The target is small ribosomal subunit protein bS20 from Cyanobacteriota.

Target sequence: MANNNSAKKRIQIAERNRIQNRTYKSAMRTLMKRCFEACGAYSEKPSEDAKKDIQNSMNDAFSKIDKAVKTGVLHRNTGANQKSRLTSVVKKTIEPVVK

Starting nanobody sequence: DVQLVESGGGLVQAGGSLRLSCAASGFTSINDYMYWGRQAPGKGREWVSGILPDIGVIAYASSVKGRFTISRDNAKNTLYLQMNNLKPEDTALYYCARIPASGPDAPLYWGQGTQVTVSS

Predicted starting complex, target first:
């Protein structure tokens, strides 16, 4: 049966986890949005600089996803889903020119 | 043990700027997770901005994006929060927090905070 010290420690750990998760989720939302915006810019005005912006933003997001999974901040399945979503948008953006 | 001392708060008019500092003593690790939080009168604690160095991310609450910038000086073991275009809604006790990186059951350390008051 938990006592006051044990319950207090669990509250502190839960708060720590909440803050870490909040920080990661907010950063990832921004990184993914930045990548999607780079995709939009490329679609409007294709250029090698715009393509490089897409590649840089996607690589940055992938690196952060991998590190978050490795540290346990993010579940592996969630990381795979985030990568898949980014990859799908980037491929559709860079490879839409057919004909 | 670890102590966190915030400074740089004060009274400032809306539209103004302040730079908060959080000096950490005791353990010094550049991989520690560092955060700024705030507590306005009559409200609960609000996460404002954080750094997760192991992952290499910096994040901001939507209410402060574009106005606040978090940074860290590893040589001084000091966390900063540059606050620009301050609004009366930013009035709060601002505190920093530190979590040792990748530790089992590492406690969350909080500073006592520094008051920021933004007049209209």
């Amino acid at each position: 049966m938990a006592n006051n010290n044990s319950a207090k420690k669990r509250i502190q750990i839960a708060e720590r986890n909440r803050i870490q998760n909040r920080t990661y989720k907010s950063a990832m939302r921004t990184l993914m949005k930045r990548c999607f915006e780079a995709c939009g810019a490329y679609s409007e005005k294709p250029s090698e600089d715009a393509k490089k912006d897409i590649q840089n933003s996607m690589n940055d997001a992938f690196s952060k996803i991998d590190k978050a999974v490795k540290t346990g901040v993010l579940h592996r399945n969630t990381g795979a889903n985030q990568k898949s979503r980014l990859t799908s948008v980037v491929k559709k953006t860079i490879e839409p020119v057919v004909k | 043990d670890v102590q966190l001392v915030e400074s740089g708060g004060g009274l400032v008019q809306a539209g103004g700027s302040l730079r908060l500092s959080c000096a950490a003593s005791g353990f010094t690790s550049i991989n520690d997770y560092m955060y700024w939080g705030r507590q306005a009168p009559g409200k609960g604690r609000e996460w404002v901005s954080g750094i997760l160095p192991d992952i290499g991310v910096i994040a901001y609450a939507s209410s402060v994006k574009g106005r606040f910038t978090i940074s860290r000086d590893n040589a001084k073991n000091t966390l900063y929060l540059q606050m620009n275009n301050l609004k009366p809604e930013d009035t709060a006790l601002y505190y920093c927090a530190r979590i040792p990186a990748s530790g089992p059951d590492a406690p969350l350390y909080w500073g006592q905070g520094t008051q920021v008051t933004v007049s209209s």

All structures and binding outcomes here are predicted by computation, and none is measured.

## Variant 1: all three loops

M34->T/P53->E/S102->N is predicted to bind far more weakly than the starting nanobody, which remains the baseline. None of the replaced residues touches the target consistently, yet the variant has no reliable binding pose. The contacts do not explain this result.

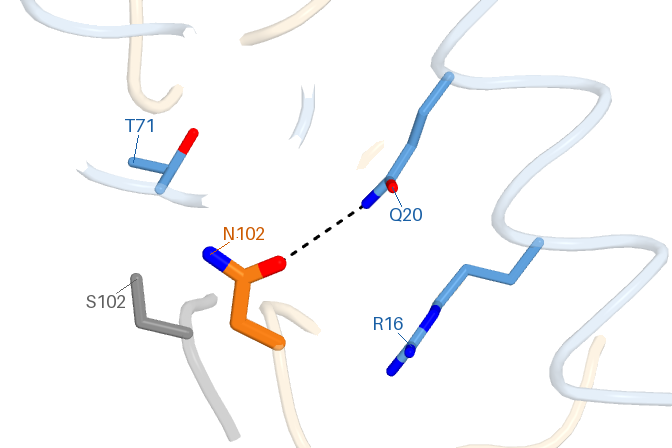
S102->N near target R16, Q20 and T71, with the old side chain gray, the new one orange and target residues blue. The close-ups each come from a single predicted structure, whose polar contacts are dashed; only those that persist from model to model count as bonds in the text.

## Variant 2: positions 29, 31 and 52

With S29->F/N31->D/L52->F, predicted binding is much weaker. Of the replaced residues, only L52 in CDR2 makes steady contact, resting against target Q20, T23 and Y24. The variant cannot be placed with confidence, perhaps because a rigid ring crowds that helix, though the CDR1 mutations may contribute.

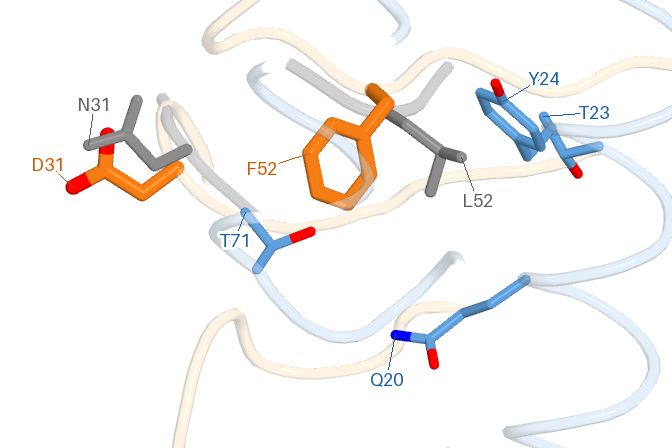
L52->F and N31->D overlaid on the baseline pose, with target Q20, T23, Y24 and T71.

## Variant 3: positions 33, 55 and 108

Y33->F/I55->L/L108->A is expected to bind far more weakly. In the baseline, Y33 meets target Q20, L108 meets target E15, and I55 nestles among target Y24, K64, K67, A68 and V73. Removing a hydroxyl, moving a branch point and shortening a side chain could each loosen the fit, and no dependable pose remains.

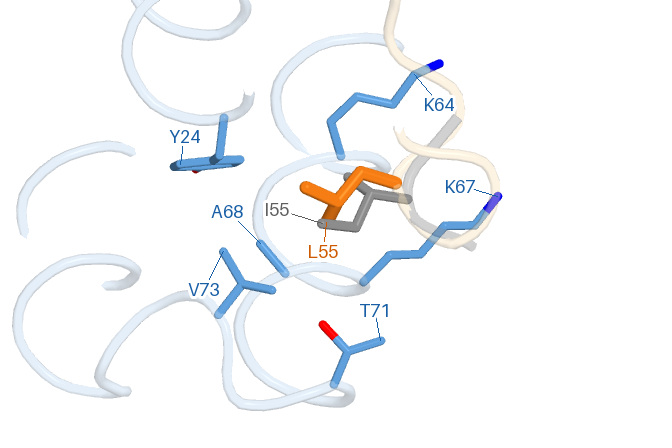
I55->L overlaid on the baseline pose, with target Y24, K64, K67, A68, T71 and V73.

## Variant 4: within CDR2

L52->Q/I55->W/G56->T sharply weakens predicted binding. Glutamine puts a polar group where leucine lay against the target helix, tryptophan is much bulkier than isoleucine, and threonine replaces a flexible glycine that grazes target K64. Any of these might account for the lack of a convincing complex.

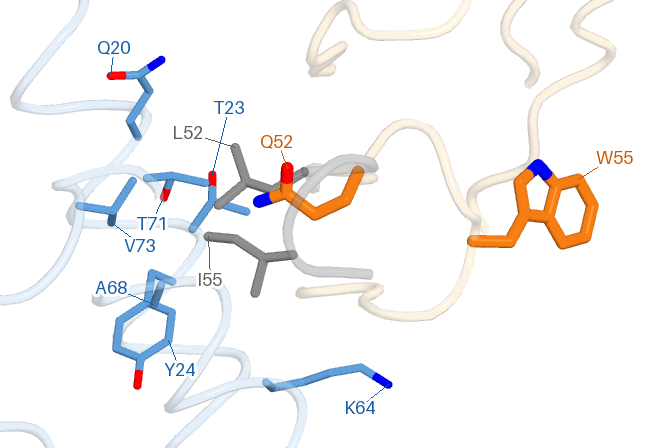
I55->W and L52->Q overlaid on the baseline pose, with target Q20, T23, Y24, K64, A68, T71 and V73.

## Variant 5: positions 55, 59 and 106

The I55->D/A59->S/A106->Y variant is predicted to bind much more weakly. Aspartate might seem suited to target K64 and K67, but lysine stems are nonpolar, as are nearby target A68 and V73, so burying a charge there may be costly. Serine also adds polarity against target T23, S26 and A27, and tyrosine adds bulk near target R16. No clear pose emerges.

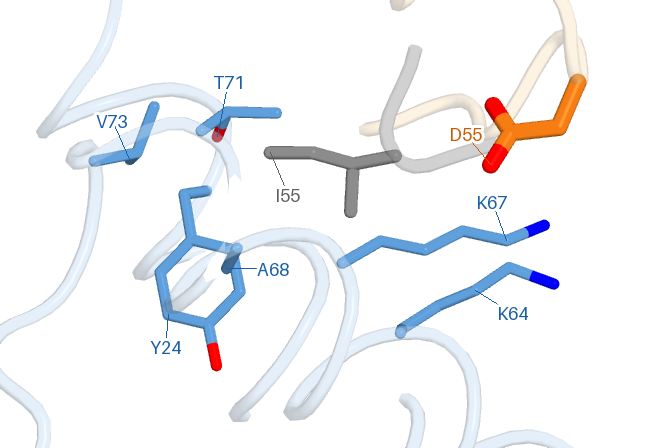
I55->D overlaid on the baseline pose, with target Y24, K64, K67, A68, T71 and V73.

## Variant 6: positions 33, 54 and 55

For Y33->F/D54->G/I55->L, the prediction is far weaker binding, with no trustworthy pose. Binder D54 only brushes target K67 and T71, but glycine could make its loop floppier. The other two mutations recur from variant 3, which casts suspicion on them without separating their effects.

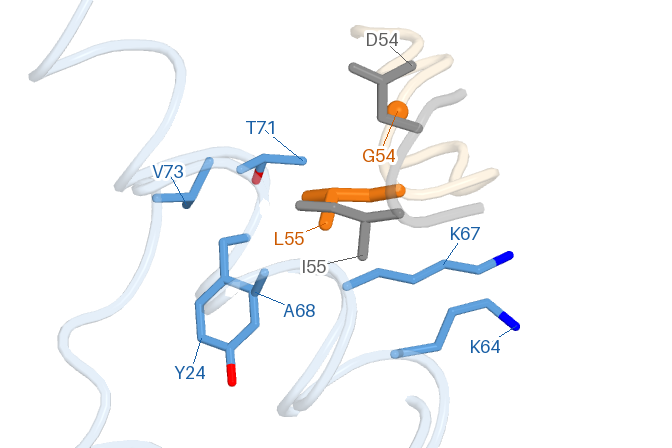
I55->L and D54->G beside target Y24, K64, K67, A68, T71 and V73.

## Variant 7: positions 52, 56 and 105

L52->F/G56->A/D105->T is modelled as binding far more weakly. Binder D105 forms a salt bridge with target K9, which neutral threonine cannot keep. That loss, or the extra bulk in CDR2, may be why the variant finds no settled position.

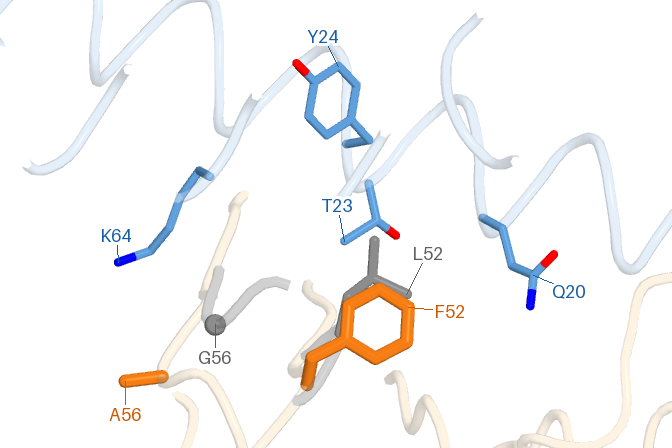
L52->F and G56->A overlaid on the baseline pose, with target Q20, T23, Y24 and K64.

## Variant 8: positions 30, 54 and 55

I30->D/D54->E/I55->L brings a large drop in predicted binding and leaves the pose uncertain. Binder I30 has no regular target contact and D54 only a light one. Leucine at 55 has now accompanied three steep losses, suggesting that the patch around target A68 and V73 prefers isoleucine's shape.

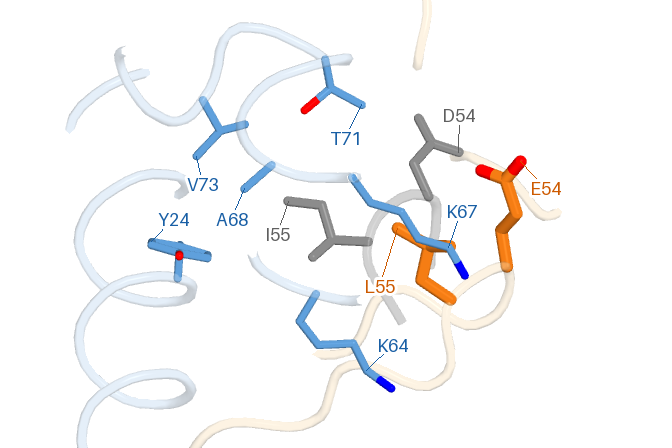
I55->L and D54->E overlaid on the baseline pose, with target Y24, K64, K67, A68, T71 and V73.

## Variant 9: positions 35, 99 and 105

Y35->F/I99->P/D105->S is predicted to bind far more weakly. In the baseline, Y35 leans on target I19 and I99 on target R16. Proline may distort the base of CDR3, while serine gives up the charge that pairs with target K9. The new complex is too uncertain to show contacts.

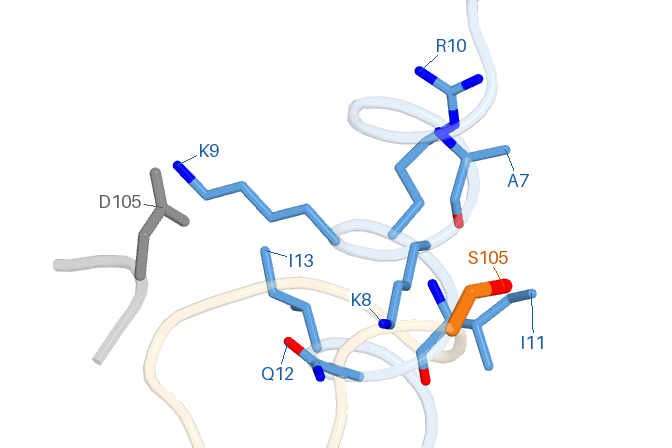
D105->S overlaid on the baseline pose, with target A7 through I13, including K9.

## Variant 10: positions 30, 99 and 100

I30->D/I99->V/P100->V is predicted to bind far more tightly and becomes the baseline. V99 keeps isoleucine's contact with target R16, while binder positions 30 and 100 still have no steady contact. The gains appear elsewhere: binder Y33 reaches target V73, W47 reaches target I19, and L108 reaches target R16.

Trimming residue 99 and releasing proline's backbone constraint may let CDR3 settle better against the helix, although no mutation is tested alone.

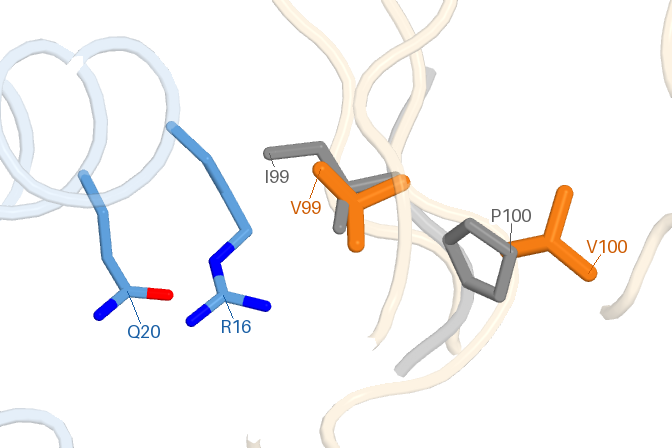
I99->V and P100->V near target R16 and Q20.

## Variant 11: positions 52, 54 and 99

L52->I/D54->E/V99->I is expected to bind more weakly than the new baseline and is dropped. Locally, little is lost: I52 still lies against target T23 and Y24, I99 still meets target R16, and the longer E54 rests on target T71. However, binder Y33 loses target V73, and binder R45 loses a salt bridge to target E15. Small shape changes may shift how the whole nanobody sits.

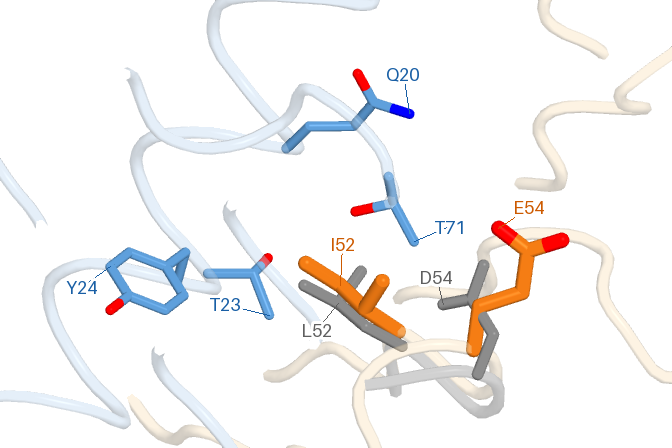
L52->I and D54->E beside target Q20, T23, Y24 and T71.

## Variant 12: positions 29, 34 and 53

With S29->F/M34->Q/P53->E, the nanobody is predicted to bind more tightly, and these mutations join the baseline. None of the positions contacts the target steadily, before or after. Binder D54 now rests on target T71 while D105 loses its packing against target K9, so the benefit may come indirectly through loop shape.

P53->E and S29->F also appear in variants 1 and 2, a reminder that a combination's outcome does not judge each of its members.

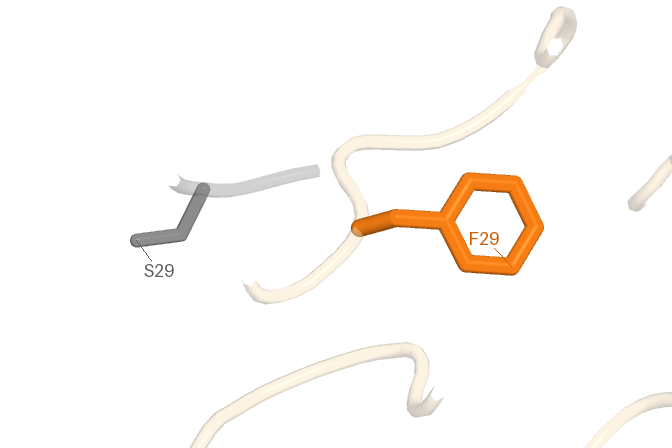
S29->F with the previous binder overlaid on the new pose and no target residue close enough to draw.

## Variant 13: positions 33, 54 and 103

Y33->I/D54->P/G103->Y makes predicted binding much weaker. I33 sits against target Q20 and T23, where tyrosine made only glancing contacts, and P54 adds target V73 to the existing T71 contact. But Y103 loses glycine's backbone hydrogen bond to target R16. Binder L108 also parts from that arginine, and Y35 from target Q20 and T23. These losses appear to outweigh the new packing.

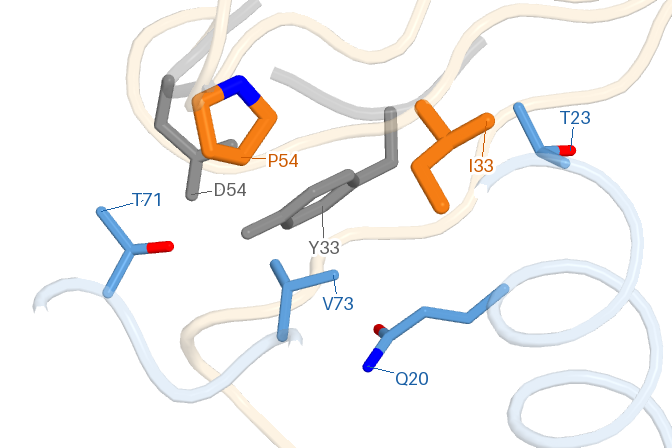
D54->P and Y33->I beside target Q20, T23, T71 and V73.

## Variant 14: positions 50, 105 and 108

G50->A/D105->L/L108->S is computed to bind far more weakly, with no reliable pose. Baseline L108 spans target E15, R16 and I19, a surface that small, polar serine is unlikely to cover. Binder G50 and D105 touch only lightly, but alanine could crowd target T23, and leucine removes a negative charge near target K9 and R16.

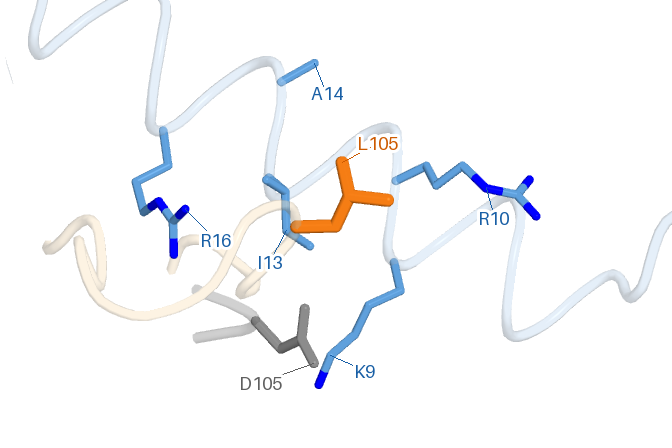
D105->L overlaid on the baseline pose, with target K9, R10, I13, A14 and R16.

## Variant 15: positions 55, 106 and 108

For I55->Y/A106->M/L108->D, binding is predicted to be far weaker, and the nanobody adopts a different pose. Y55 leaves the patch around target A68 for target M28 and M32, with hydrogen bonds to R29 and Q82. Binder positions 106 and 108 both leave target R16: M106 meets target R85 and S88, and D108 forms a salt bridge with target K92. The new contacts apparently do not compensate for the original site.

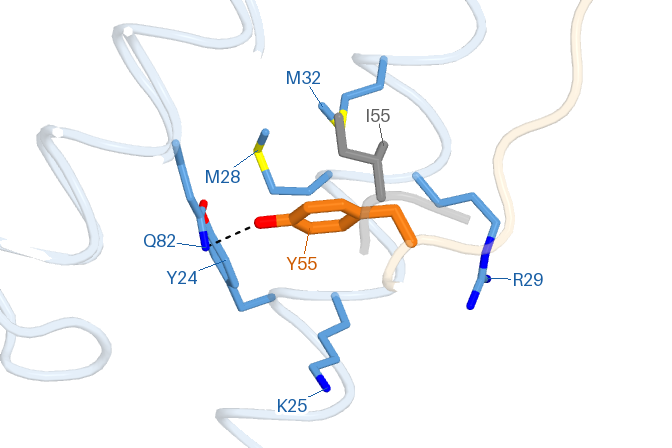
I55->Y with the previous binder overlaid on the new pose, near target Y24, K25, M28, R29, M32 and Q82.

## Variant 16: positions 54, 55 and 104

D54->T/I55->N/P104->M is predicted to bind much more weakly and yields no convincing complex. Threonine alters the residue lying on target T71, and asparagine brings a polar amide to the largely nonpolar patch beside it. Replacing P104 may also relax the backbone that hydrogen-bonds to target R16.

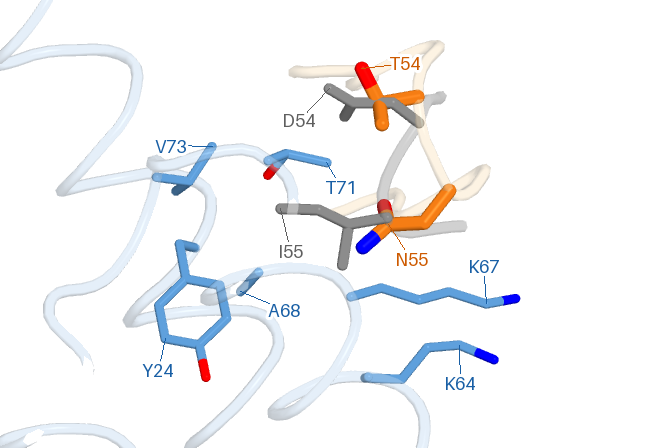
I55->N and D54->T overlaid on the baseline pose, with target Y24, K64, K67, A68, T71 and V73.

## The resulting design

The best design is variant 12, which carries S29->F/I30->D/M34->Q/P53->E/I99->V/P100->V. It is predicted to bind far more tightly than the start, with moderate confidence in its modelled interface.

Final sequence: DVQLVESGGGLVQAGGSLRLSCAASGFTFDNDYQYWGRQAPGKGREWVSGILEDIGVIAYASSVKGRFTISRDNAKNTLYLQMNNLKPEDTALYYCARVVASGPDAPLYWGQGTQVTVSS

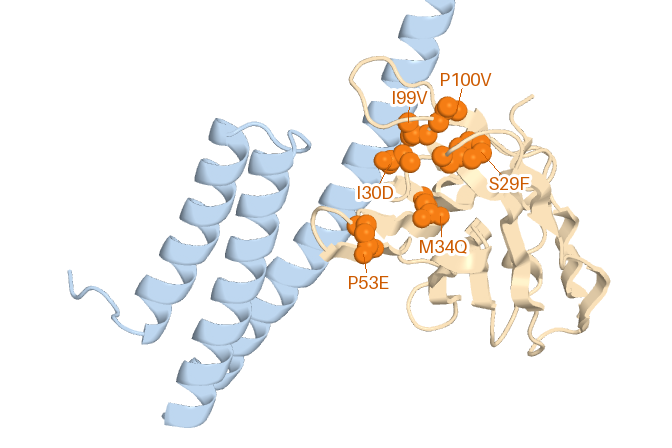
The final complex, with the target pale blue, the binder pale orange and the side chains that differ from the start as orange spheres.

## What this target wants

The predictions favor compact, nonpolar side chains in CDR2: L52 against target T23 and Y24, I55 among target K64, K67, A68 and V73, and V57 and A59 around target A27. The binder's aromatic Y35 and W47 cover the helix around target I19 and T23, while Y60 and K65 hydrogen-bond to target S26 and T30, respectively.

Target R16 anchors CDR3, taking backbone hydrogen bonds from binder G103, P104 and A106 and nonpolar packing from V99 and L108. Beside it, target E15 pairs with the positive charge of binder R45 and hydrogen-bonds to W110.

The predictions argue against changing the shape or polarity of binder L52 and I55, shrinking or charging L108, or disturbing the loop around target R16, though each warning rests on combined mutations. They favor keeping those contacts intact while adjusting the supporting positions, such as the base of CDR3 and loop residues that do not themselves hold the target.